Target, programmed cell death protein 5 from an unclassified Amoebophrya (possibly one domain of it): MDAREEAHAKQAAQMQHSQEQQMEAMKAQREQQEARENQKKMIIRQLLEPEALERLSRIGLVKKEKQDAIEEAIIRKVQAGALSTKMDDNTLVKMIDELDASSANSRNVKIQRKRQDSDDDLDLDD

Starting binder, a 64-residue minibinder: SSESSEEERRQQIAFLQSMIQGLREKLEELKSQPPSPETAAKINGLERFISIFEEELRRLLRAQ

Predicted starting complex, target first:
Amino acid sequence: MDAREEAHAKQAAQMQHSQEQQMEAMKAQREQQEARENQKKMIIRQLLEPEALERLSRIGLVKKEKQDAIEEAIIRKVQAGALSTKMDDNTLVKMIDELDASSANSRNVKIQRKRQDSDDDLDLDD
Amino acid sequence: SSESSEEERRQQIAFLQSMIQGLREKLEELKSQPPSPETAAKINGLERFISIFEEELRRLLRAQ
């Protein structure tokens, strides 16, 4: 085996080792994400009435990202002290409607360039 | 496996402890504000959730 073939084989082995490290890191990241999701669900079960839990579960079957956003919003409410009792189904629906409306309004405000916040903007001479 | 399940339990314990700590810090913040019916309701709610999470924490600690 000449020197070039040996260097190529060594380079190929190093590349394979690097790929294995990347795959192992991705596996660990996925496992850690699953653990965080399980921790959130442990908390969420204690914050919602059964009917609200069932609705949240159904939402997750259709759109996982929406379920995640709703769970995060609930946790923020508890940490801010804005939730004084377990959330019932009606309160959950209202919060979801507010989240959906806020997303649409935020997009509209972005398109209109936030005219409200430019009252102190004296770029009139530009 | 039993090792994976035991590690998950330890992670859940740590997560609950952190959550309870955060709720207690918010509770103290609210108690330092002027009294009002709204603030009293928030304090009562936080105390209820802290109690619920502490009971869950005790359950996890006993299962070890």
């Amino acid at each position: 085996m000449d020197a070039r073939e040996e260097a190529h084989a060594k380079q190929a082995a190093q590349m394979q080792h690097s790929q294995e490290q990347q795959m192992e890191a991705m596996k660990a990241q996925r496992e850690q994400q699953e653990a965080r999701e399980n921790q959130k669900k442990m908390i969420i079960r204690q914050l919602l009435e059964p009917e609200a839990l069932e609705r949240l579960s159904r939402i997750g079957l259709v759109k996982k990202e929406k379920q995640d956003a709703i769970e995060e919003a609930i946790i923020r409410k508890v940490q801010a002290g804005a939730l004084s009792t377990k959330m019932d189904d009606n309160t959950l629906v209202k919060m979801i409607d507010e989240l959906d409306a806020s997303s649409a309004n935020s997009r509209n405000v972005k398109i209109q360039r936030k005219r409200q916040d430019s009252d102190d903007d004296l770029d009139l001479d530009d | 496996s039993s090792e994976s399940s035991e590690e998950e339990r330890r992670q859940q314990i740590a997560f609950l402890q952190s959550m309870i700590q955060g709720l207690r810090e918010k509770l103290e913040e609210l108690k330092s504000q002027p009294p009002s019916p709204e603030t009293a309701a928030k304090i009562n709610g936080l105390e209820r959730f802290i109690s619920i999470f502490e009971e869950e924490l005790r359950r996890l600690l006993r299962a070890q």

The site on the target comprises a helical stretch carrying N38, Q39, M42, I43, Q46 and L47, another carrying V78, Q79 and A80, and a loop from G81 to K86. The binder lays two helices across it, with helix 2 alongside the loop. All structures and effects described here come from computational prediction, and no binding was measured. Each candidate is made from the incumbent, the best design so far, and compared with it.

## Candidate 1

Q: K26H/I52L changes a helix 1 lysine resting on target A80 and a helix 2 isoleucine against target Q46. Claim: the variant is a better predicted binder than the starting design. Agree or disagree?

A: Disagree; it is predicted to bind far worse. The binder cannot be placed reliably, so no new contacts explain the loss. Histidine has less reach than lysine, and leucine branches differently from isoleucine; either could matter.

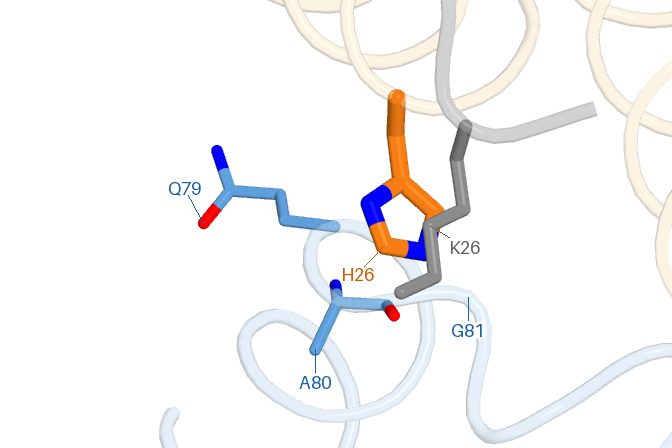
K26H near target Q79, A80 and G81, with the old side chain gray, the new one orange and target residues blue, as in all close-ups. These views use one predicted model apiece and draw its polar contacts as dashes; only those that persist from model to model count as bonds in the text.

## Candidate 2

Q: In helix 2, G45 grazes target L83 and S84, while F49 lies against target L47 and L83 through K86. How does G45L/F49V alter the predicted interaction?

A: The modelled interaction is greatly diminished, and no dependable arrangement emerges. Valine probably cannot cover the surface that the ring spans, and leucine may crowd the loop, but the two effects cannot be separated.

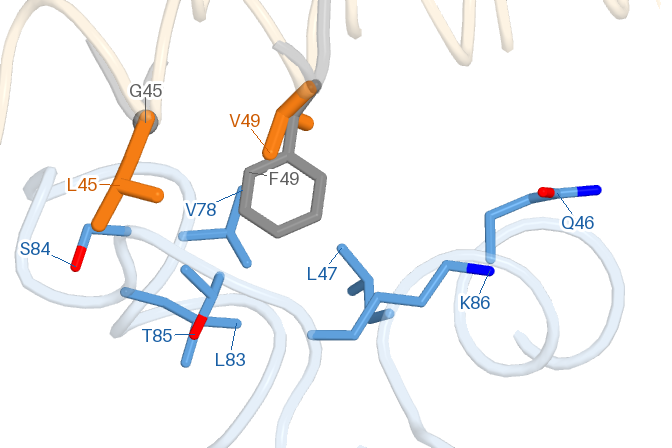
G45L/F49V overlaid on the earlier pose, with target Q46, L47, V78 and L83 through K86.

## Candidate 3

Q: K26Y/K42F puts aromatic rings in place of two lysines, one on each helix, that touch target A80 and G81 respectively. Is the variant predicted to outperform the incumbent?

A: No, it is predicted to underperform badly, and its position on the target is uncertain. Flexible lysines may fit around the end of the target helix more easily than rigid rings do.

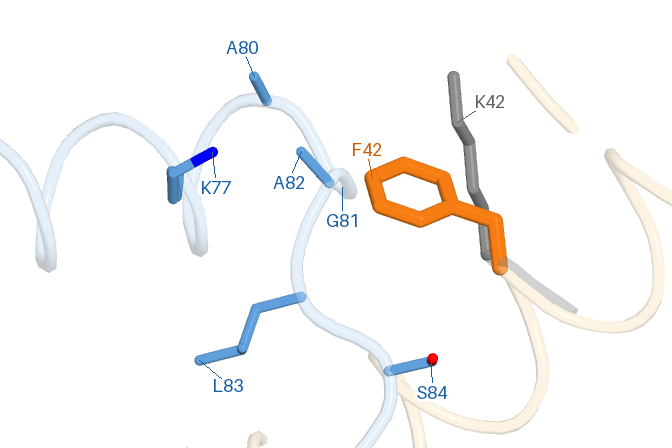
K42F superimposed on the earlier pose, near target A80, G81 and L83.

## Candidate 4

Q: G45A adds a methyl group where helix 2 only brushes target L83 and S84. Claim: this makes a better predicted binder than the incumbent. Agree or disagree?

A: Agree, it is predicted to bind better, and it becomes the incumbent. A45 now rests on target G81, although binder L16 loses its packing against target M42. The methyl plausibly fills a small gap beside the loop, and alanine also favors a helix more than glycine does.

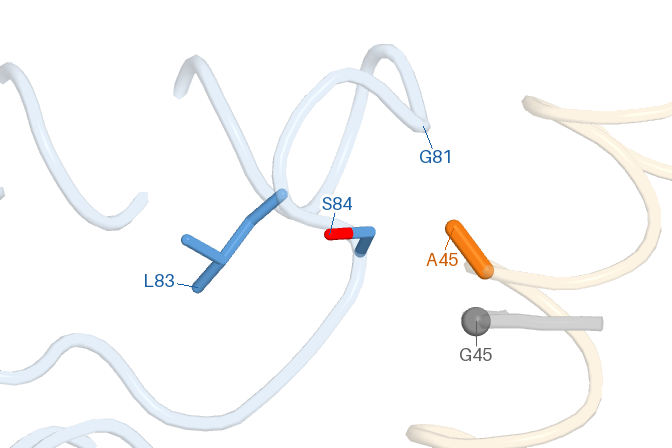
G45A beside target G81, L83 and S84.

## Candidate 5

Q: Q12 in helix 1 contacts target M42, and binder F49 now sits among target L47, V78, L83 and T85. State how Q12E/F49Y alters the predicted interaction.

A: The computed interaction is much weaker. E12 still meets target M42, while Y49 keeps target L47, V78 and L83 and hydrogen-bonds to the backbone of L83 and T85. Those bonds may not repay the cost of taking a hydroxyl out of water, or the new charge may be unwelcome beside methionine. Extra hydrogen bonds do not guarantee a gain.

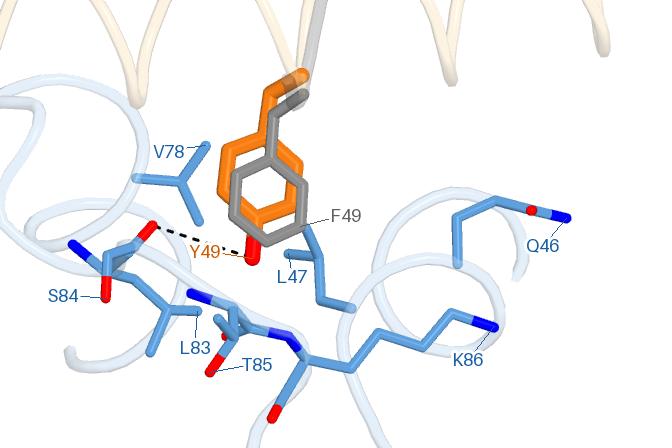
F49Y among target L47, V78, L83 and T85.

## Candidate 6

Q: L16H/L46H replaces a helix 1 leucine that skims target M42 and I43 and a helix 2 leucine lying on target G81. Is it expected to outperform the incumbent?

A: No, its predicted binding falls far short, with no trustworthy placement. Polar histidines may disrupt nonpolar packing, either against the target or between the binder's own helices.

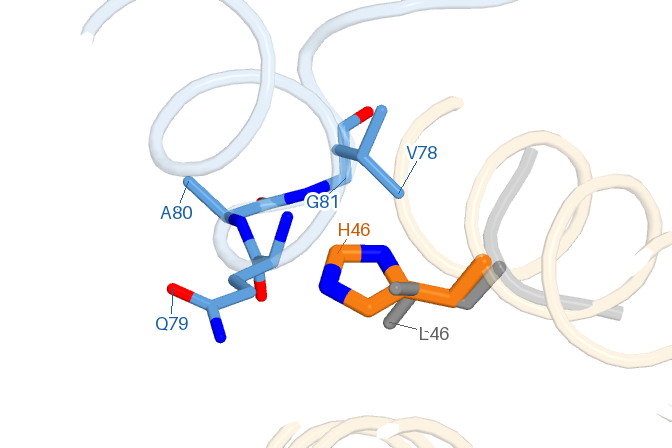
L46H laid onto the earlier pose, with target V78 through G81.

## Candidate 7

Q: L23F enlarges a helix 1 side chain nestled against target V78 and Q79. Claim: predicted binding improves on the incumbent's. Agree or disagree?

A: Disagree; predicted binding is far worse, and the model cannot settle on a complex. With only one change, the loss belongs to position 23. A likely reading is that the space fits leucine but not a broad, flat ring.

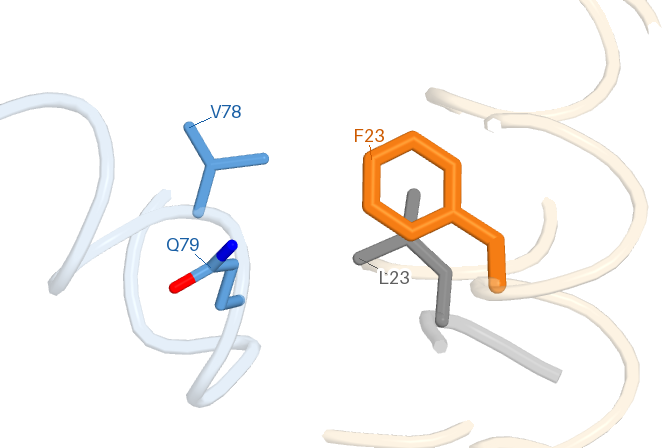
L23F next to target V78 and Q79.

## Candidate 8

Q: L16 in helix 1 makes only glancing contact with target M42 and I43. State how L16V alters the modelled interaction.

A: The predicted interaction is sharply diminished. Yet V16 packs against target M42, and binder M19 gains contact with target I75, so the contacts do not explain the result. Valine's weaker preference for helices may contribute, as may altered packing within the binder.

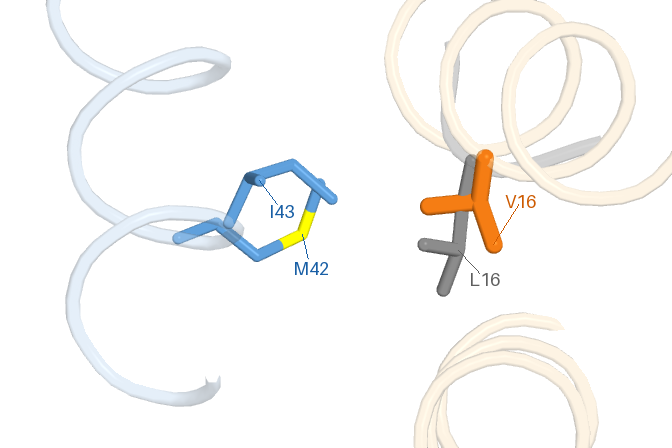
L16V with target M42 and I43.

## Candidate 9

Q: K26R/F49V changes the lysine on target A80 and the ring held by target L47, V78, L83 and T85. Does it outperform the incumbent in predicted binding?

A: No, it underperforms by a wide margin in the prediction, and its contacts cannot be assigned. F49V has now appeared in two poor candidates, which casts suspicion on losing the ring, though neither tests that change alone.

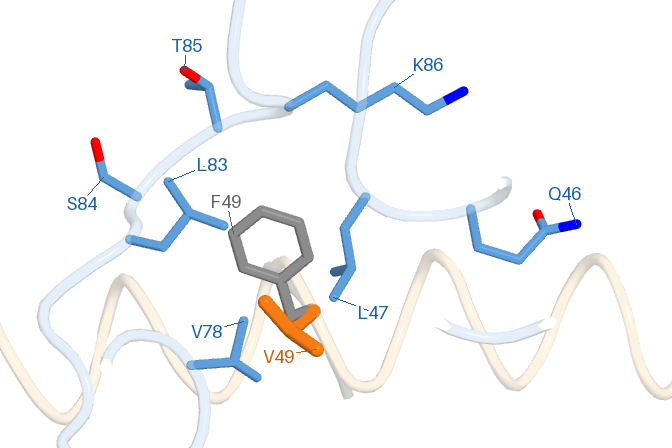
F49V facing target L47, V78, L83 and T85.

## Candidate 10

Q: A41V/E56D alters two helix 2 residues: A41 has no consistent target contact, and E56 hydrogen-bonds to target Q46. Claim: the variant is a better predicted binder. Agree or disagree?

A: Disagree; it is expected to bind far worse, and no reliable complex is found. The shorter aspartate might not reach target Q46. Both new residues also suit helices less well than the old ones, so a less stable helix 2 is another possibility.

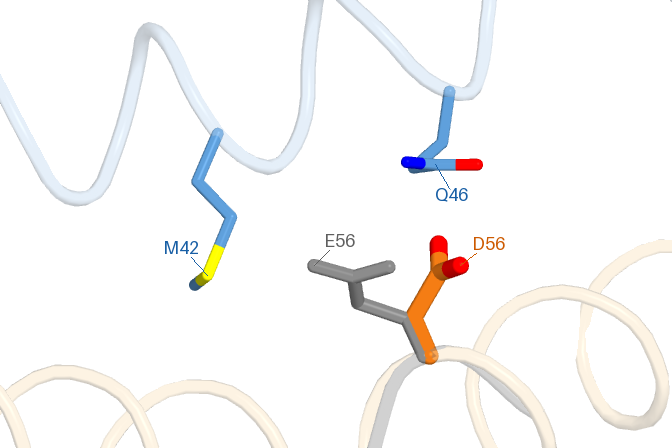
E56D overlaid on the earlier pose, near target M42 and Q46.

## Candidate 11

Q: Binder L16 lightly touches target M42 and I43, and binder F49 presses on target L47, V78, L83 and T85. What does L16S/F49M do to the predicted interaction?

A: The computed interaction is greatly reduced, leaving the binder's placement unresolved. Serine gives up nonpolar bulk, and methionine, though hydrophobic, lacks the ring's rigid face. Either change could be responsible.

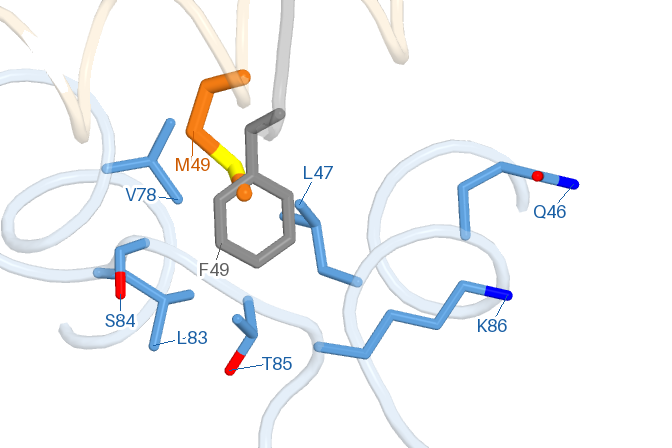
F49M beside target L47, V78, L83 and T85.

## Candidate 12

Q: F15Y/R48Y changes a helix 1 ring lying on target Q39 and I43 and a helix 2 arginine hydrogen-bonded to the backbone of target S84. Is it predicted to outperform the incumbent?

A: Yes, it outperforms in predicted binding, and both changes join G45A in the new incumbent. Y15 retains target Q39 and I43, while Y48 trades the backbone bond for packing on target T85. Binder E56 also loses its hydrogen bond to target Q46. A ring against the loop may be worth more than those polar contacts, but neither change is tested alone here.

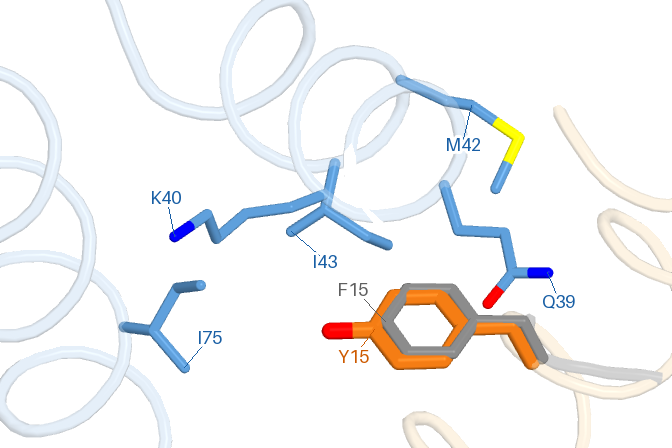
F15Y near target Q39, K40, M42, I43 and I75.

## Candidate 13

Q: Y48E puts a carboxylate in place of the helix 2 ring resting on target T85. Claim: the variant is a better predicted binder than the incumbent. Agree or disagree?

A: Disagree; it is predicted to bind far worse. E48 makes no lasting contact with the target. This supports the idea that the ring's packing is useful, although the negative charge may carry a penalty of its own.

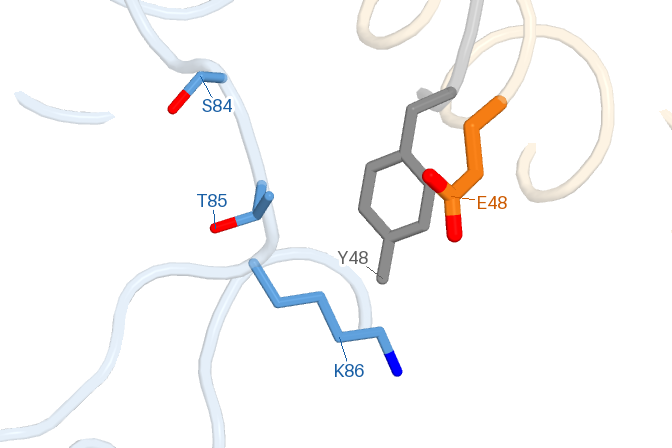
Y48E alongside target S84, T85 and K86.

## Candidate 14

Q: E56 in helix 2 now only grazes target M42 and Q46. State how E56L alters the predicted interaction.

A: It leaves the modelled interaction essentially unaltered, so the incumbent keeps E56. L56 does pack against both target residues. The position probably lies at the rim of the interface, where extra nonpolar contact earns little.

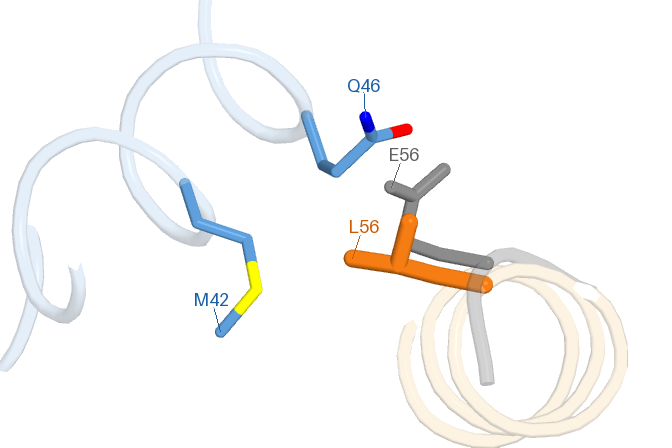
E56L with target M42 and Q46.

## Candidate 15

Q: In helix 2, K42S/L60Y shortens the lysine on target G81 and enlarges a leucine that just reaches target M42. Is it expected to outperform the incumbent?

A: No, its predicted binding is much poorer, with no well-defined position on the target. Serine may leave the start of the loop uncovered, or tyrosine may fit poorly at the helix's far end.

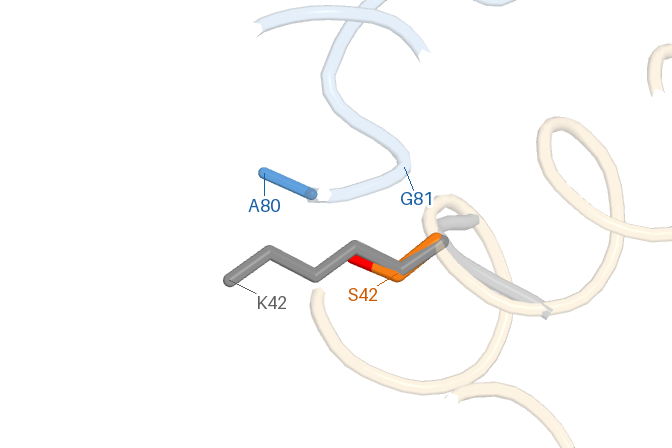
K42S superimposed on the earlier pose, by target A80 and G81.

## Candidate 16

Q: K42R keeps a long, positive side chain where helix 2 meets target G81. Claim: it makes a better predicted binder than the incumbent. Agree or disagree?

A: Disagree; predicted binding is about equal, and K42 stays. R42 maintains the contact with target G81 and adds a hydrogen bond to the backbone of target A80. Competition from water may leave that bond with little net value.

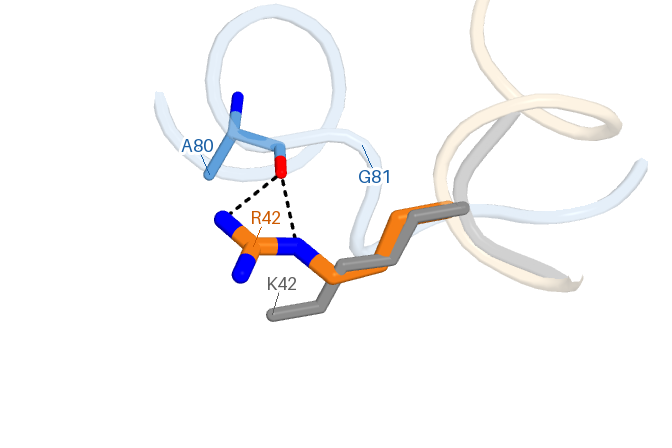
K42R beside target A80 and G81.

## Candidate 17

Q: F53 in helix 2 packs against target I43, Q46 and L47. How does F53A alter the modelled interaction?

A: The predicted interaction is severely diminished. A53 holds no regular target contact, and the binder shifts. Its Q11, Y15 and L16 pick up target Q32, R36 and Q39 respectively, while its Q12, Y15 and M19 lose target M42, I43 and Q79. Bulk at position 53 seems to hold the whole binder in register, including the other helix.

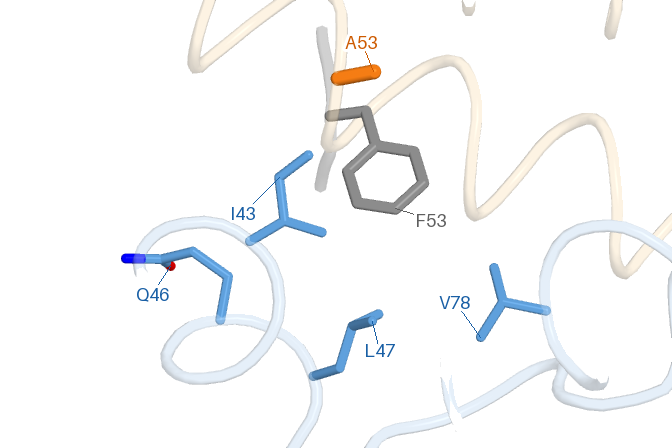
F53A among target I43, Q46, L47 and V78.

## Candidate 18

Q: Y15L/I52S replaces the helix 1 ring on target Q39 and I43 and the helix 2 isoleucine on target Q46. Does it outperform the incumbent in predicted binding?

A: No, it is predicted to underperform heavily. L15 keeps the same partners, but S52 scarcely reaches target Q46. Binder L16 regains target M42, while binder E8 loses its hydrogen bond to target N38 and binder M19 leaves target Q79. Smaller side chains may loosen the fit beyond their own positions, though each change's share is unknown.

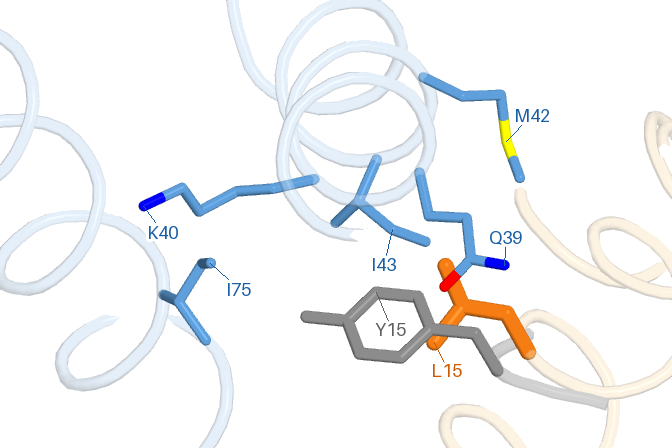
Y15L near target Q39, K40, M42, I43 and I75.

## Candidate 19

Q: F53L puts a branched nonpolar side chain in place of the ring against target I43, Q46 and L47. Claim: the variant is a better predicted binder than the incumbent. Agree or disagree?

A: Disagree; the two are predicted to bind about equally, and F53 is retained. L53 keeps only target Q46. Binder I52 moves from target Q46 to K86, binder E56 settles on target Q46, and binder A45 loses a contact with target S84. Unlike alanine, leucine apparently supplies enough bulk for its neighbors to compensate.

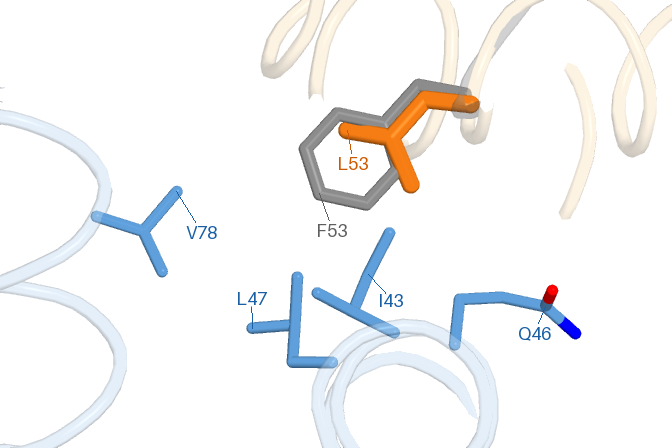
F53L with target I43, Q46, L47 and V78.

## What this target wants

The best design overall is G45A/F15Y/R48Y, which has a confidently modelled interface and is predicted to bind far better than the start.

Final sequence: SSESSEEERRQQIAYLQSMIQGLREKLEELKSQPPSPETAAKINALEYFISIFEEELRRLLRAQ

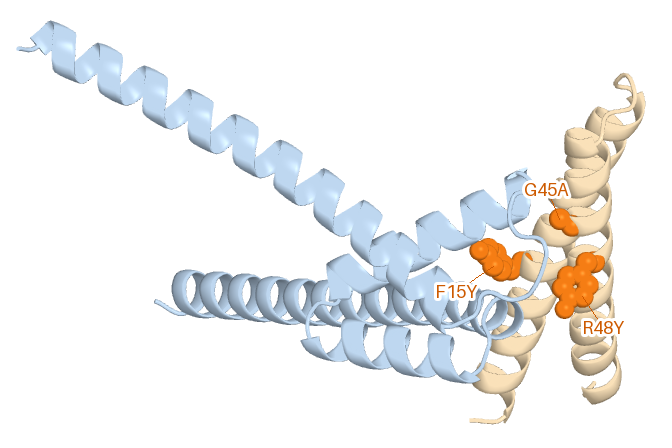
The whole final complex, with the target pale blue, the binder pale orange and the side chains changed by G45A/F15Y/R48Y as orange spheres.

The predictions favor a closely fitted, largely nonpolar face. On binder helix 2, F49 bridges target L47, V78 and the loop, and every candidate that replaces it fares far worse, though always with a second change. Position 53 needs hydrophobic bulk near target I43, Q46 and L47, from phenylalanine or leucine. Along the target loop, alanine is preferred to glycine at binder position 45, and tyrosine is much preferred to glutamate at 48. Lysine and arginine serve alike at 42, while binder L46 and I52 cover target G81 and Q46.

On helix 1, the favored design sets Y15, M19 and L23 across target Q39, I43, V78 and Q79. Binder E8 and Q12 flank them on one side, meeting target N38 and M42, and binder K26 meets target A80 on the other.

The predictions argue against phenylalanine at binder position 23, alanine at 53, glutamate at 48 and valine at 16, even though L16 hardly touches the target. They also give little reward for simply adding contacts, such as a hydrogen bond from 42 or packing from 56. What they favor is keeping the nonpolar center filled and fitting helix 2 snugly against the target's loop.